The target is a helix-turn-helix protein from Xanthomonadaceae.

Target sequence: MQTSFPFIAMMPPPKDAPDALISRVSSESEAVAVAMQARGFKQSWYAAHLGKSEAYISQIVNGHRRVPDWFVEPFCVLSGSNLLRQYRDWQEALAMVREQSCARRAIRQMAEQLRAVA

Starting minibinder, 92 residues: MSSLADEVIRRAGLSREERWTLTFAASGYFFGPIDYYESLLRRLGASPEEAREILEEWAREAERLADDPEAMSRYIDRQLARLAEIVRRAAR

All structures and effects described here were computed, and none was measured in an experiment.

## Round 1: Positions 18 and 76

The double replacement E18D/I76L was predicted to weaken binding. In the starting design, the binder's Glu18 in helix 2 only grazed the target's Gln37, while Ile76 in helix 5 rested against the target's Arg24. Both replacements were chemically mild, one shortening an acid and the other moving a hydrocarbon branch. Even so, the variant could not be placed reliably on the target, so its contacts offered no explanation. The starting design remained the current lead.

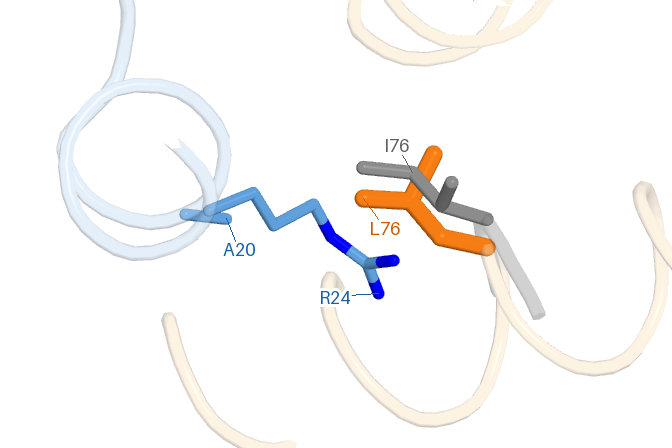
I76L laid onto the starting design's pose near target Ala20 and Arg24, with the old side chain in gray, the new one in orange and target residues in blue. Only one of the repeated predictions is pictured each time, with dashes for its possible hydrogen bonds; the description keeps to bonds found in a majority of the models.

## Round 2: Positions 18 and 20

Combining E18L/W20D was also predicted to weaken binding. The binder's Trp20, in helix 2, had covered the target's Arg24, Glu30 and Val34. Aspartate offers little nonpolar surface to a valine and could be repelled by Glu30, which made it a plausible source of the loss. However, the variant's position on the target was uncertain, and leucine at 18 may have contributed.

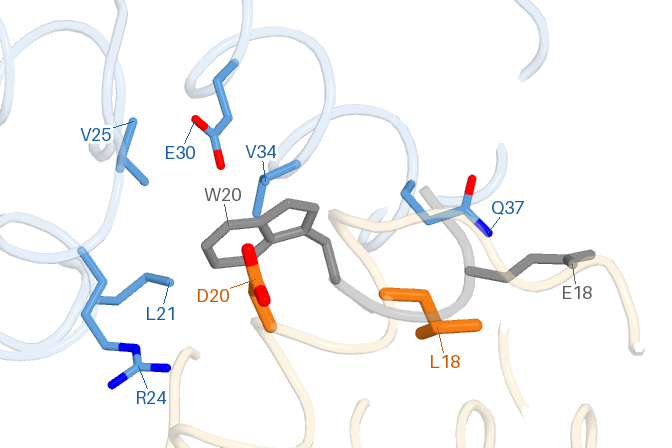
E18L/W20D with nearby target residues, including Arg24, Glu30, Val34 and Gln37.

## Round 3: Positions 20 and 73

W20L/S73L was predicted to strengthen binding substantially. The binder's Leu20 met the same target residues as the tryptophan had, Arg24, Glu30 and Val34, with a smaller side chain. In helix 5, Ser73 had hydrogen-bonded to the target's Arg24, whereas Leu73 lay against the target's Ala20.

Other contacts shifted too. The binder's Arg16 gained a hydrogen bond to the backbone of target Arg24, and its Glu17 reached target Val34, though it also came close to the like-charged Glu30. Binder Phe24, Tyr29 and Met72 lost touch with target Val34, Leu21 and Ala20, respectively. The leucines may have let the helices settle more favorably against nonpolar parts of the target, but neither could be credited alone. Both were carried into the new current lead.

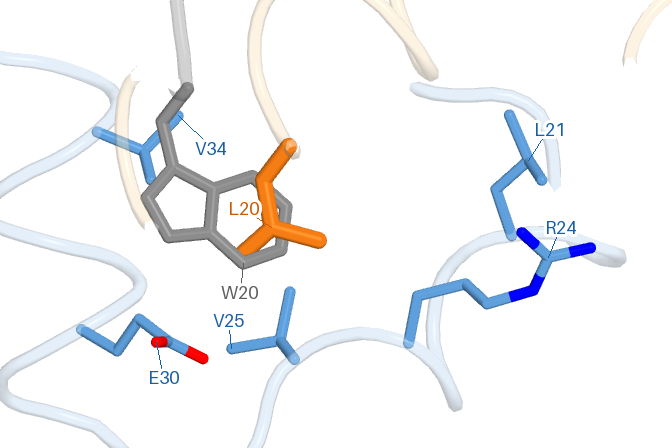
W20L among target Leu21, Arg24, Val25, Glu30 and Val34.

## Round 4: Position 30

With F30N, binding was predicted to weaken sharply. The binder's Phe30 sat in the loop after helix 2 and hydrogen-bonded through its backbone to the target's Lys15. Asparagine could in principle make the same bond, yet the variant had no dependable bound arrangement. The contacts did not explain this, although the aromatic ring may have helped hold the loop in shape.

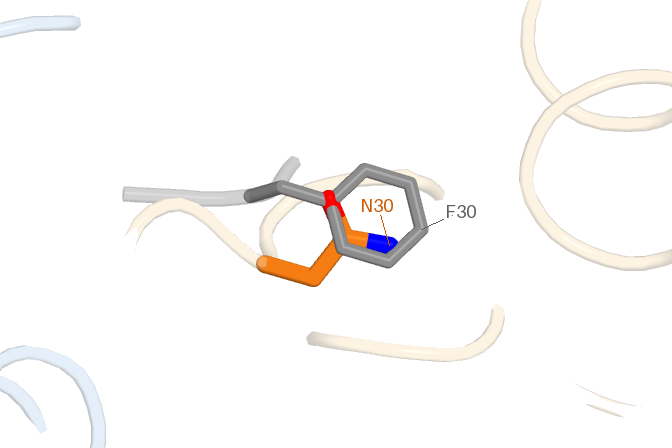
F30N, with no target residue close enough to be drawn.

## Round 5: Position 18

The charge reversal E18K was predicted to weaken binding considerably. Where the binder's Glu18 had only brushed the target's Gln37, Lys18 formed a hydrogen bond with it, so the contacts alone did not account for the loss. An exposed hydrogen bond often adds little, because both partners must give up bonds to water to make it.

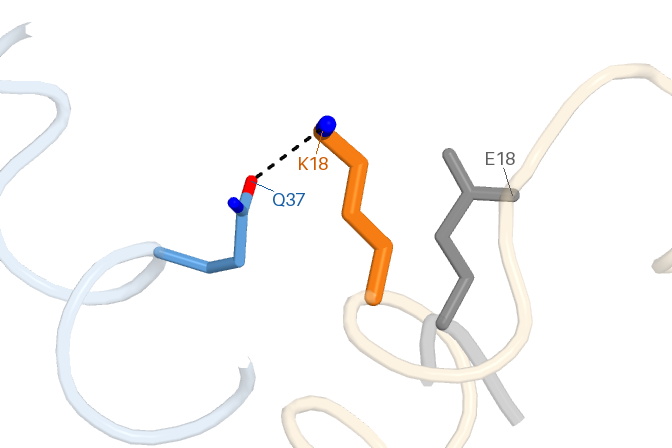
E18K beside target Gln37.

## Round 6: Positions 16 and 17

Weaker binding was predicted for R16S/E17D, which shortened two neighbors in helix 2. The binder's Arg16 had formed a salt bridge with the target's Glu30 and a hydrogen bond to the backbone of Arg24. Ser16 managed only a hydrogen bond to Glu30. The binder's Glu17 had stretched across target Ala33, Val34 and Gln37, while Asp17 touched only Ala33.

The variant did escape the like-charge encounter with Glu30, and it gained a salt bridge between binder Asp77 and target Arg24. The lost reach at 16 and 17 apparently mattered more, and the pair was dropped.

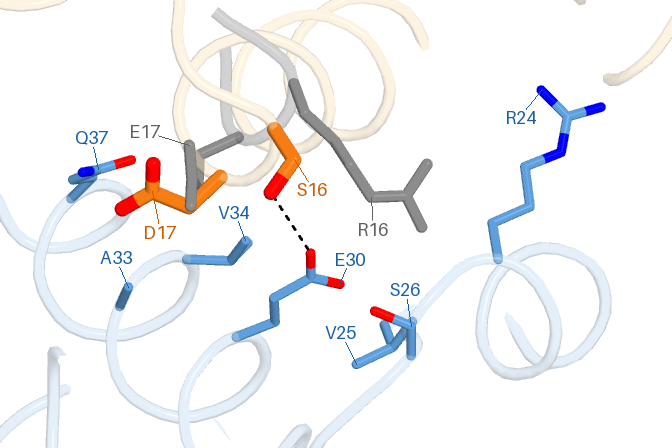
R16S/E17D near target Arg24, Glu30, Ala33, Val34 and Gln37.

## Round 7: Positions 17 and 24

E17D/F24W was predicted to weaken binding severely. The binder's Phe24, in helix 2, had nestled among the target's Ala17, Leu21, Val25 and Leu83, a hydrophobic pocket well suited to a phenyl ring. Tryptophan may have been too large for it. That remained a guess, since the variant could not be positioned with confidence and the shorter acid at 17 may also have cost contact with the target.

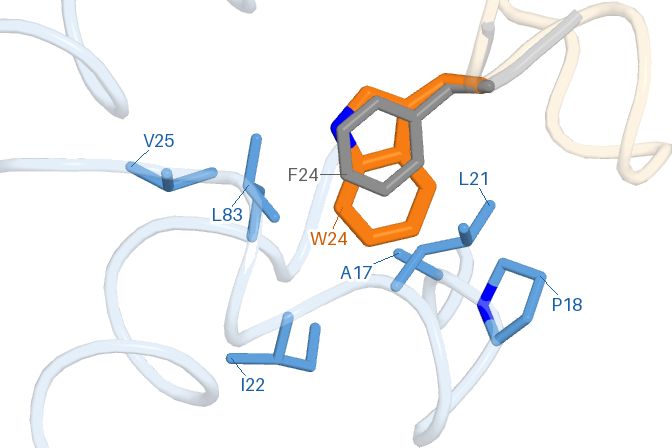
F24W laid onto the current lead's pose, among target residues including Ala17, Leu21, Val25 and Leu83.

## Round 8: Position 31

The single replacement F31L was predicted to strengthen binding. The binder's loop residue Phe31 had touched the target's Lys15, Ala35, Ala38, Gly80 and Ser81, and Leu31 retained only Ala35 and Ser81. The binder's Pro33 also lost contact with target Arg39.

The gains came nearby. Binder Thr21 met target Gln37, and in helix 3, Tyr36 hydrogen-bonded to Gln37 while Tyr37 settled against target Ala38. A less bulky hydrophobic residue in the loop seemed to let these neighbors approach the target's helix. Leu31 joined the current lead.

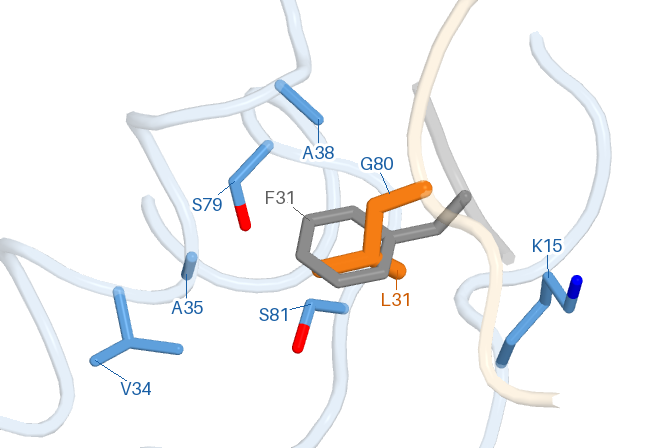
F31L with surrounding target residues, including Lys15, Ala35, Ala38, Gly80 and Ser81.

## Round 9: Position 16

R16P was predicted to weaken binding. Pro16 made only a glancing contact with the target's Glu30, giving up the arginine's salt bridge to that residue and its hydrogen bond to the backbone of target Arg24. The binder's Thr21 also slipped away from target Gln37. Proline has neither a charge nor a hydrogen-bond donor, so the result supported the idea from round 6 that this site suits a long, positive side chain.

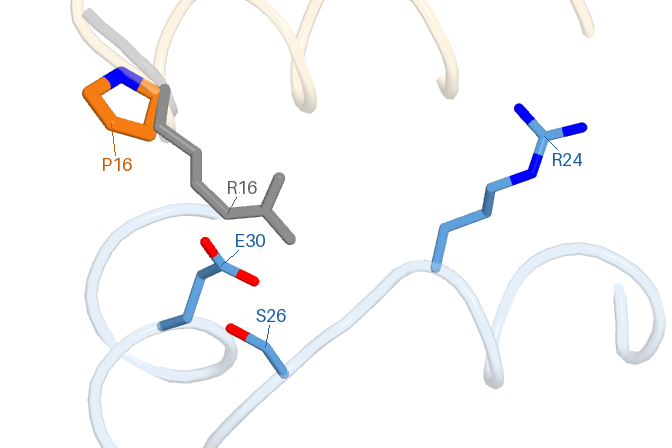
R16P near target Arg24, Ser26 and Glu30.

## Round 10: Positions 23 and 69

For T23L/P69F, the prediction was much weaker binding. The binder's Thr23 in helix 2 had only skimmed the target's Leu21 and Arg24, and Pro69 in helix 5 had been similarly distant from target Ala20. Leu23 and Phe69 both made fuller contact with those same residues, which did not explain the loss. The added bulk may have crowded the interface, or removing the proline may have disturbed helix 5.

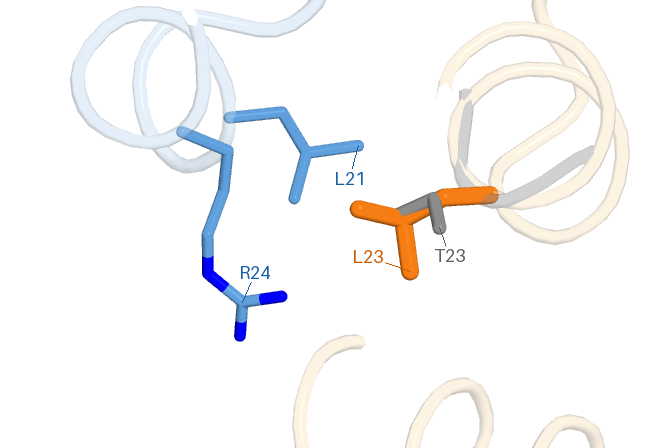
T23L beside target Leu21 and Arg24.

## Round 11: Position 76

I76K was predicted to weaken binding markedly. In the current lead, the binder's Ile76 lay against the target's Leu21, a good hydrophobic match. Lysine would bring a positive charge to that nonpolar spot, close to the target's equally positive Arg24. This was a reasonable explanation, though the variant's placement was too uncertain to confirm it.

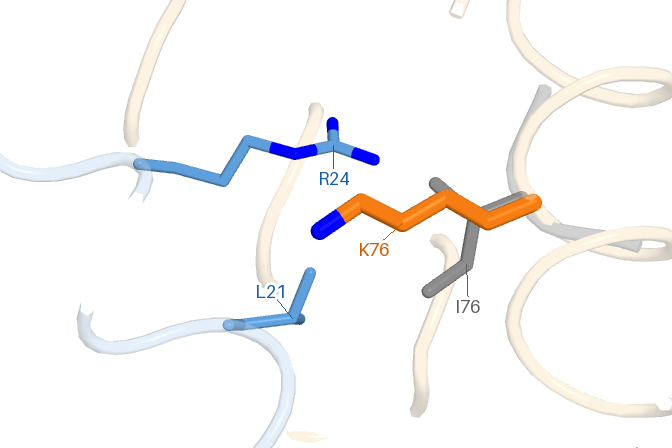
I76K laid onto the current lead's pose, near target Leu21 and Arg24.

## Round 12: Positions 16 and 21

Together, R16P/T21L were predicted to weaken binding greatly. Pro16 again forfeited the arginine's bonds to the target's Glu30 and Arg24. The binder's Thr21, in helix 2, had touched target Gln37, and Leu21 extended that contact to Val34 and Ala38. Meanwhile, binder Glu17 and Tyr36 stopped resting against Gln37, and Tyr37 left Ala38.

R16P alone had been less damaging in the same lead, so the leucine probably added to the cost. It may have made its own contacts by pushing its neighbors off the target.

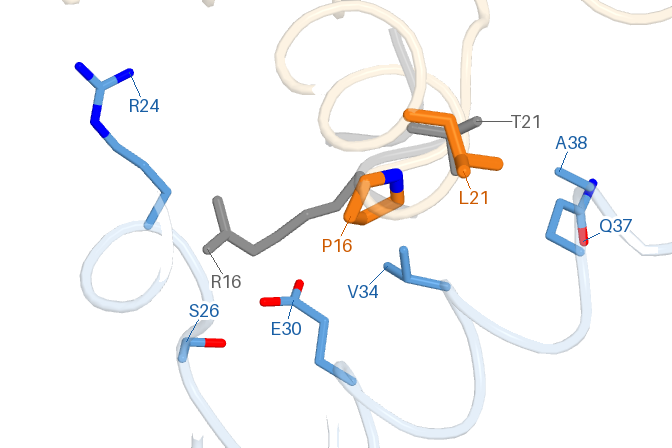
R16P/T21L with target residues including Arg24, Glu30, Val34, Gln37 and Ala38.

## Round 13: Positions 30 and 31

The loop replacements F30S/L31V were predicted to weaken binding by a wide margin. The binder's Ser30 kept the backbone hydrogen bond to target Lys15. Val31 lost the leucine's contact with target Ala35 but kept Ser81 and added Lys15, Ala38 and Gly80, much like the earlier phenylalanine.

Although binder Thr21 picked up target Ala38, it and Glu17 both lost Gln37, and Tyr37 lost Ala38. Part of what had arrived in round 8 was thus undone. Either replacement could have been responsible, though the result echoed round 4, in which Phe30 had also given way to a small polar residue.

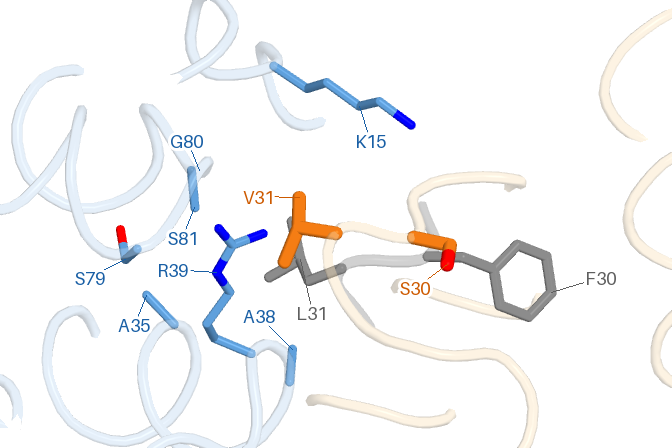
F30S/L31V near target residues including Lys15, Ala35, Ala38, Gly80 and Ser81.

## Round 14: Positions 16 and 77

A large weakening of binding was predicted for R16E/D77E. The current lead had salt bridges from binder Arg16 to target Glu30 and from binder Asp77, in helix 5, to target Arg24. Glutamate at 16 would turn the first attraction into repulsion, while glutamate at 77 would keep the charge and add length. The reversal was the likelier cause, but the replacements were not separated and no trustworthy complex emerged.

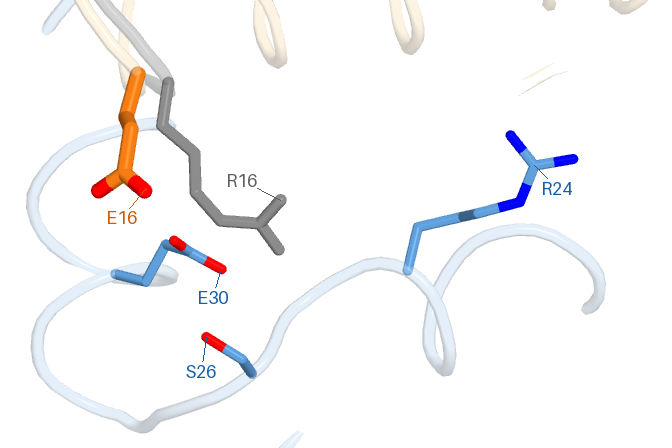
R16E laid onto the current lead's pose, near target Arg24, Ser26 and Glu30.

## Round 15: Position 24

F24R was predicted to weaken binding drastically. It removed the binder's phenyl ring from the pocket formed by target Ala17, Leu21, Val25 and Leu83, and the variant found no reliable position on the target. Burying a charge is costly without an opposite charge to pair with, and these nonpolar residues offered none.

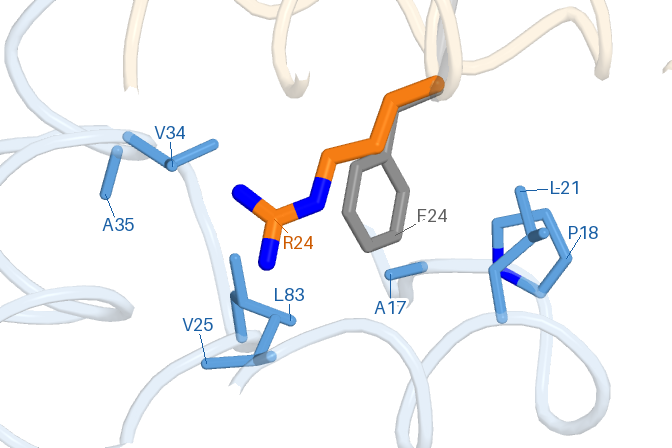
F24R laid onto the current lead's pose, among target residues including Ala17, Leu21, Val25 and Leu83.

## Round 16: Position 36

Y36H was predicted to strengthen binding. The binder's Tyr36, in helix 3, had hydrogen-bonded to the target's Gln37 and leaned on Gln37 and Ala38. His36 kept a hydrogen bond to Gln37, added one to that residue's backbone, and lay against target Gly40.

Binder Glu18, Thr21 and Phe24 also gained contact with target Gln37, Ala38 and Val34, respectively, although Tyr37 no longer rested on Ala38. The compact polar ring seemed to suit the end of the target's helix, where backbone groups are available for bonding, and may have let helix 2 sit closer. His36 was kept in the current lead.

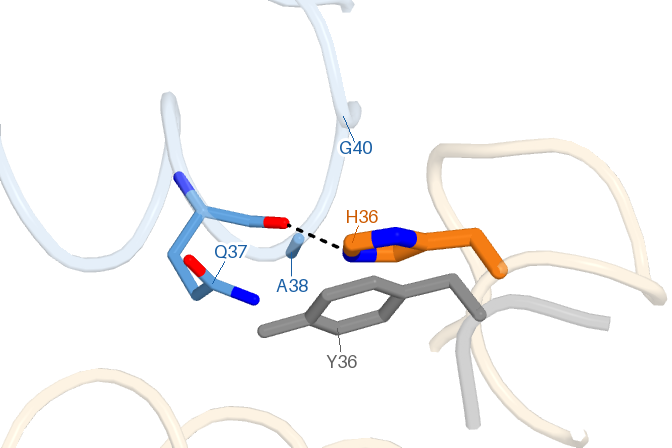
Y36H beside target Gln37, Ala38 and Gly40.

## Round 17: Position 18

On its own, E18D was predicted to weaken binding substantially. The binder's Glu18 now rested against the target's Gln37, and Asp18 exchanged that contact for a hydrogen bond. Binder Glu17 lost Gln37, while His36 gained contact with Gln37 and Ala38.

As with lysine in round 5, a new hydrogen bond to Gln37 came with a poorer outcome. Aspartate is less favorable in helices than glutamate, which may have mattered here, but the contacts did not clearly explain the size of the loss.

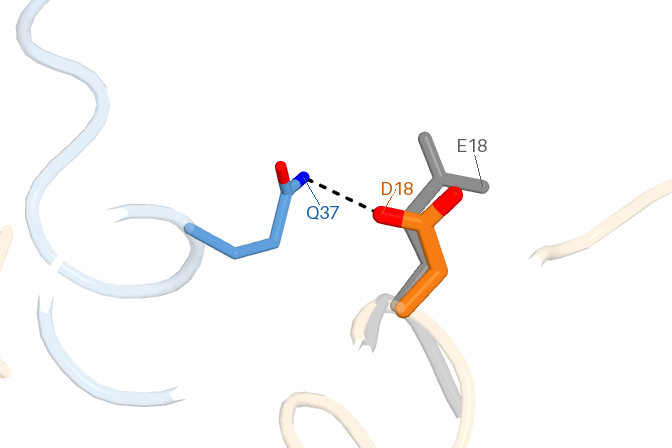
E18D beside target Gln37.

## Round 18: Position 31

Binding was predicted to weaken steeply with L31G. In the current lead, the binder's Leu31 touched the target's Ala38 and Ser81, and its backbone hydrogen-bonded to target Arg39. Glycine removed the side chain and probably loosened the loop, and the variant's placement became unreliable. Together with round 8, this suggested that the site needed some hydrophobic bulk, with leucine a better fit than phenylalanine.

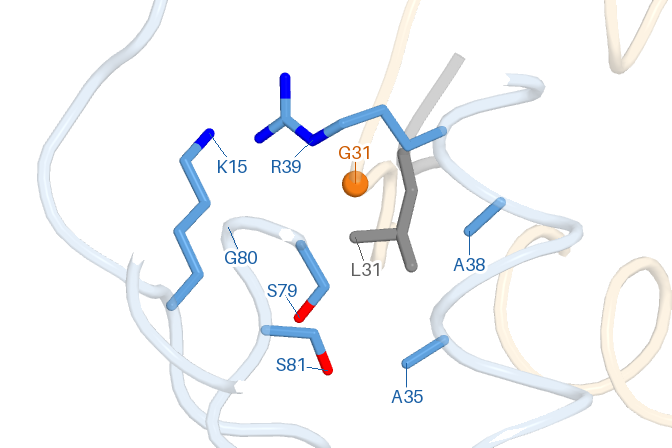
L31G near target residues including Ala35, Ala38, Arg39 and Ser81.

## The final design and what the predictions favor

The best design was the lead from round 16, carrying W20L/F31L/Y36H/S73L. It was predicted to bind much more strongly than the starting design, and its interface was modelled with confidence.

Final sequence: MSSLADEVIRRAGLSREERLTLTFAASGYFLGPIDHYESLLRRLGASPEEAREILEEWAREAERLADDPEAMLRYIDRQLARLAEIVRRAAR

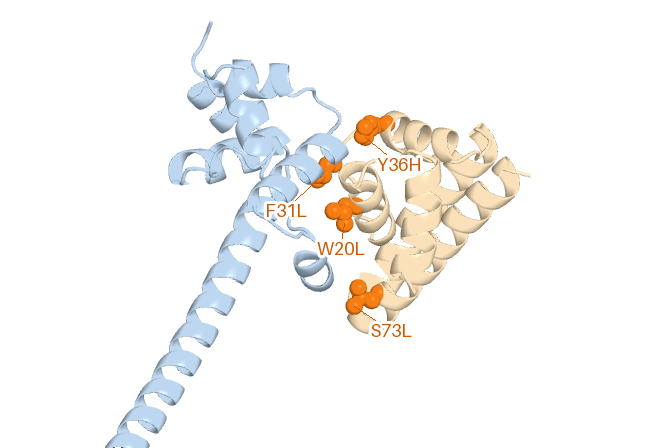
The whole final complex, with the target in pale blue, the binder in pale orange and the side chains that differ from the start as orange spheres.

The predictions favored a hydrophobic center of moderately sized side chains. The binder's Phe24 filled the pocket around target Leu21, Val25 and Leu83, Leu20 covered target Val34, and Ile76 met target Leu21. Leu73 lay against target Ala20, though its benefit was seen only together with Leu20. Around this center, the favored charges complemented the target's, with binder Arg16 facing Glu30 and binder Asp77 facing Arg24.

In the binder's loop, the predictions favored phenylalanine at 30 and leucine at 31. Tyr29, which was never varied, hydrogen-bonded to target Lys15 and Ser81, while binder Gly32 and Tyr37 bonded to the backbone of target Ala38. Near target Gln37, the preferred binder residues were a compact, hydrogen-bonding histidine at 36, a small threonine at 21 and glutamate at 18.

The predictions argued against charges at binder positions 24 and 76, losing the arginine at 16, and stripping the side chain from 31. Variants with more bulk at 21, 23, 24 or 69, or a shorter acid at 17, also fared poorly, though each carried a second replacement. An extra contact was not enough by itself: the favored replacements used compact side chains that appeared to let neighboring residues reach the target as well.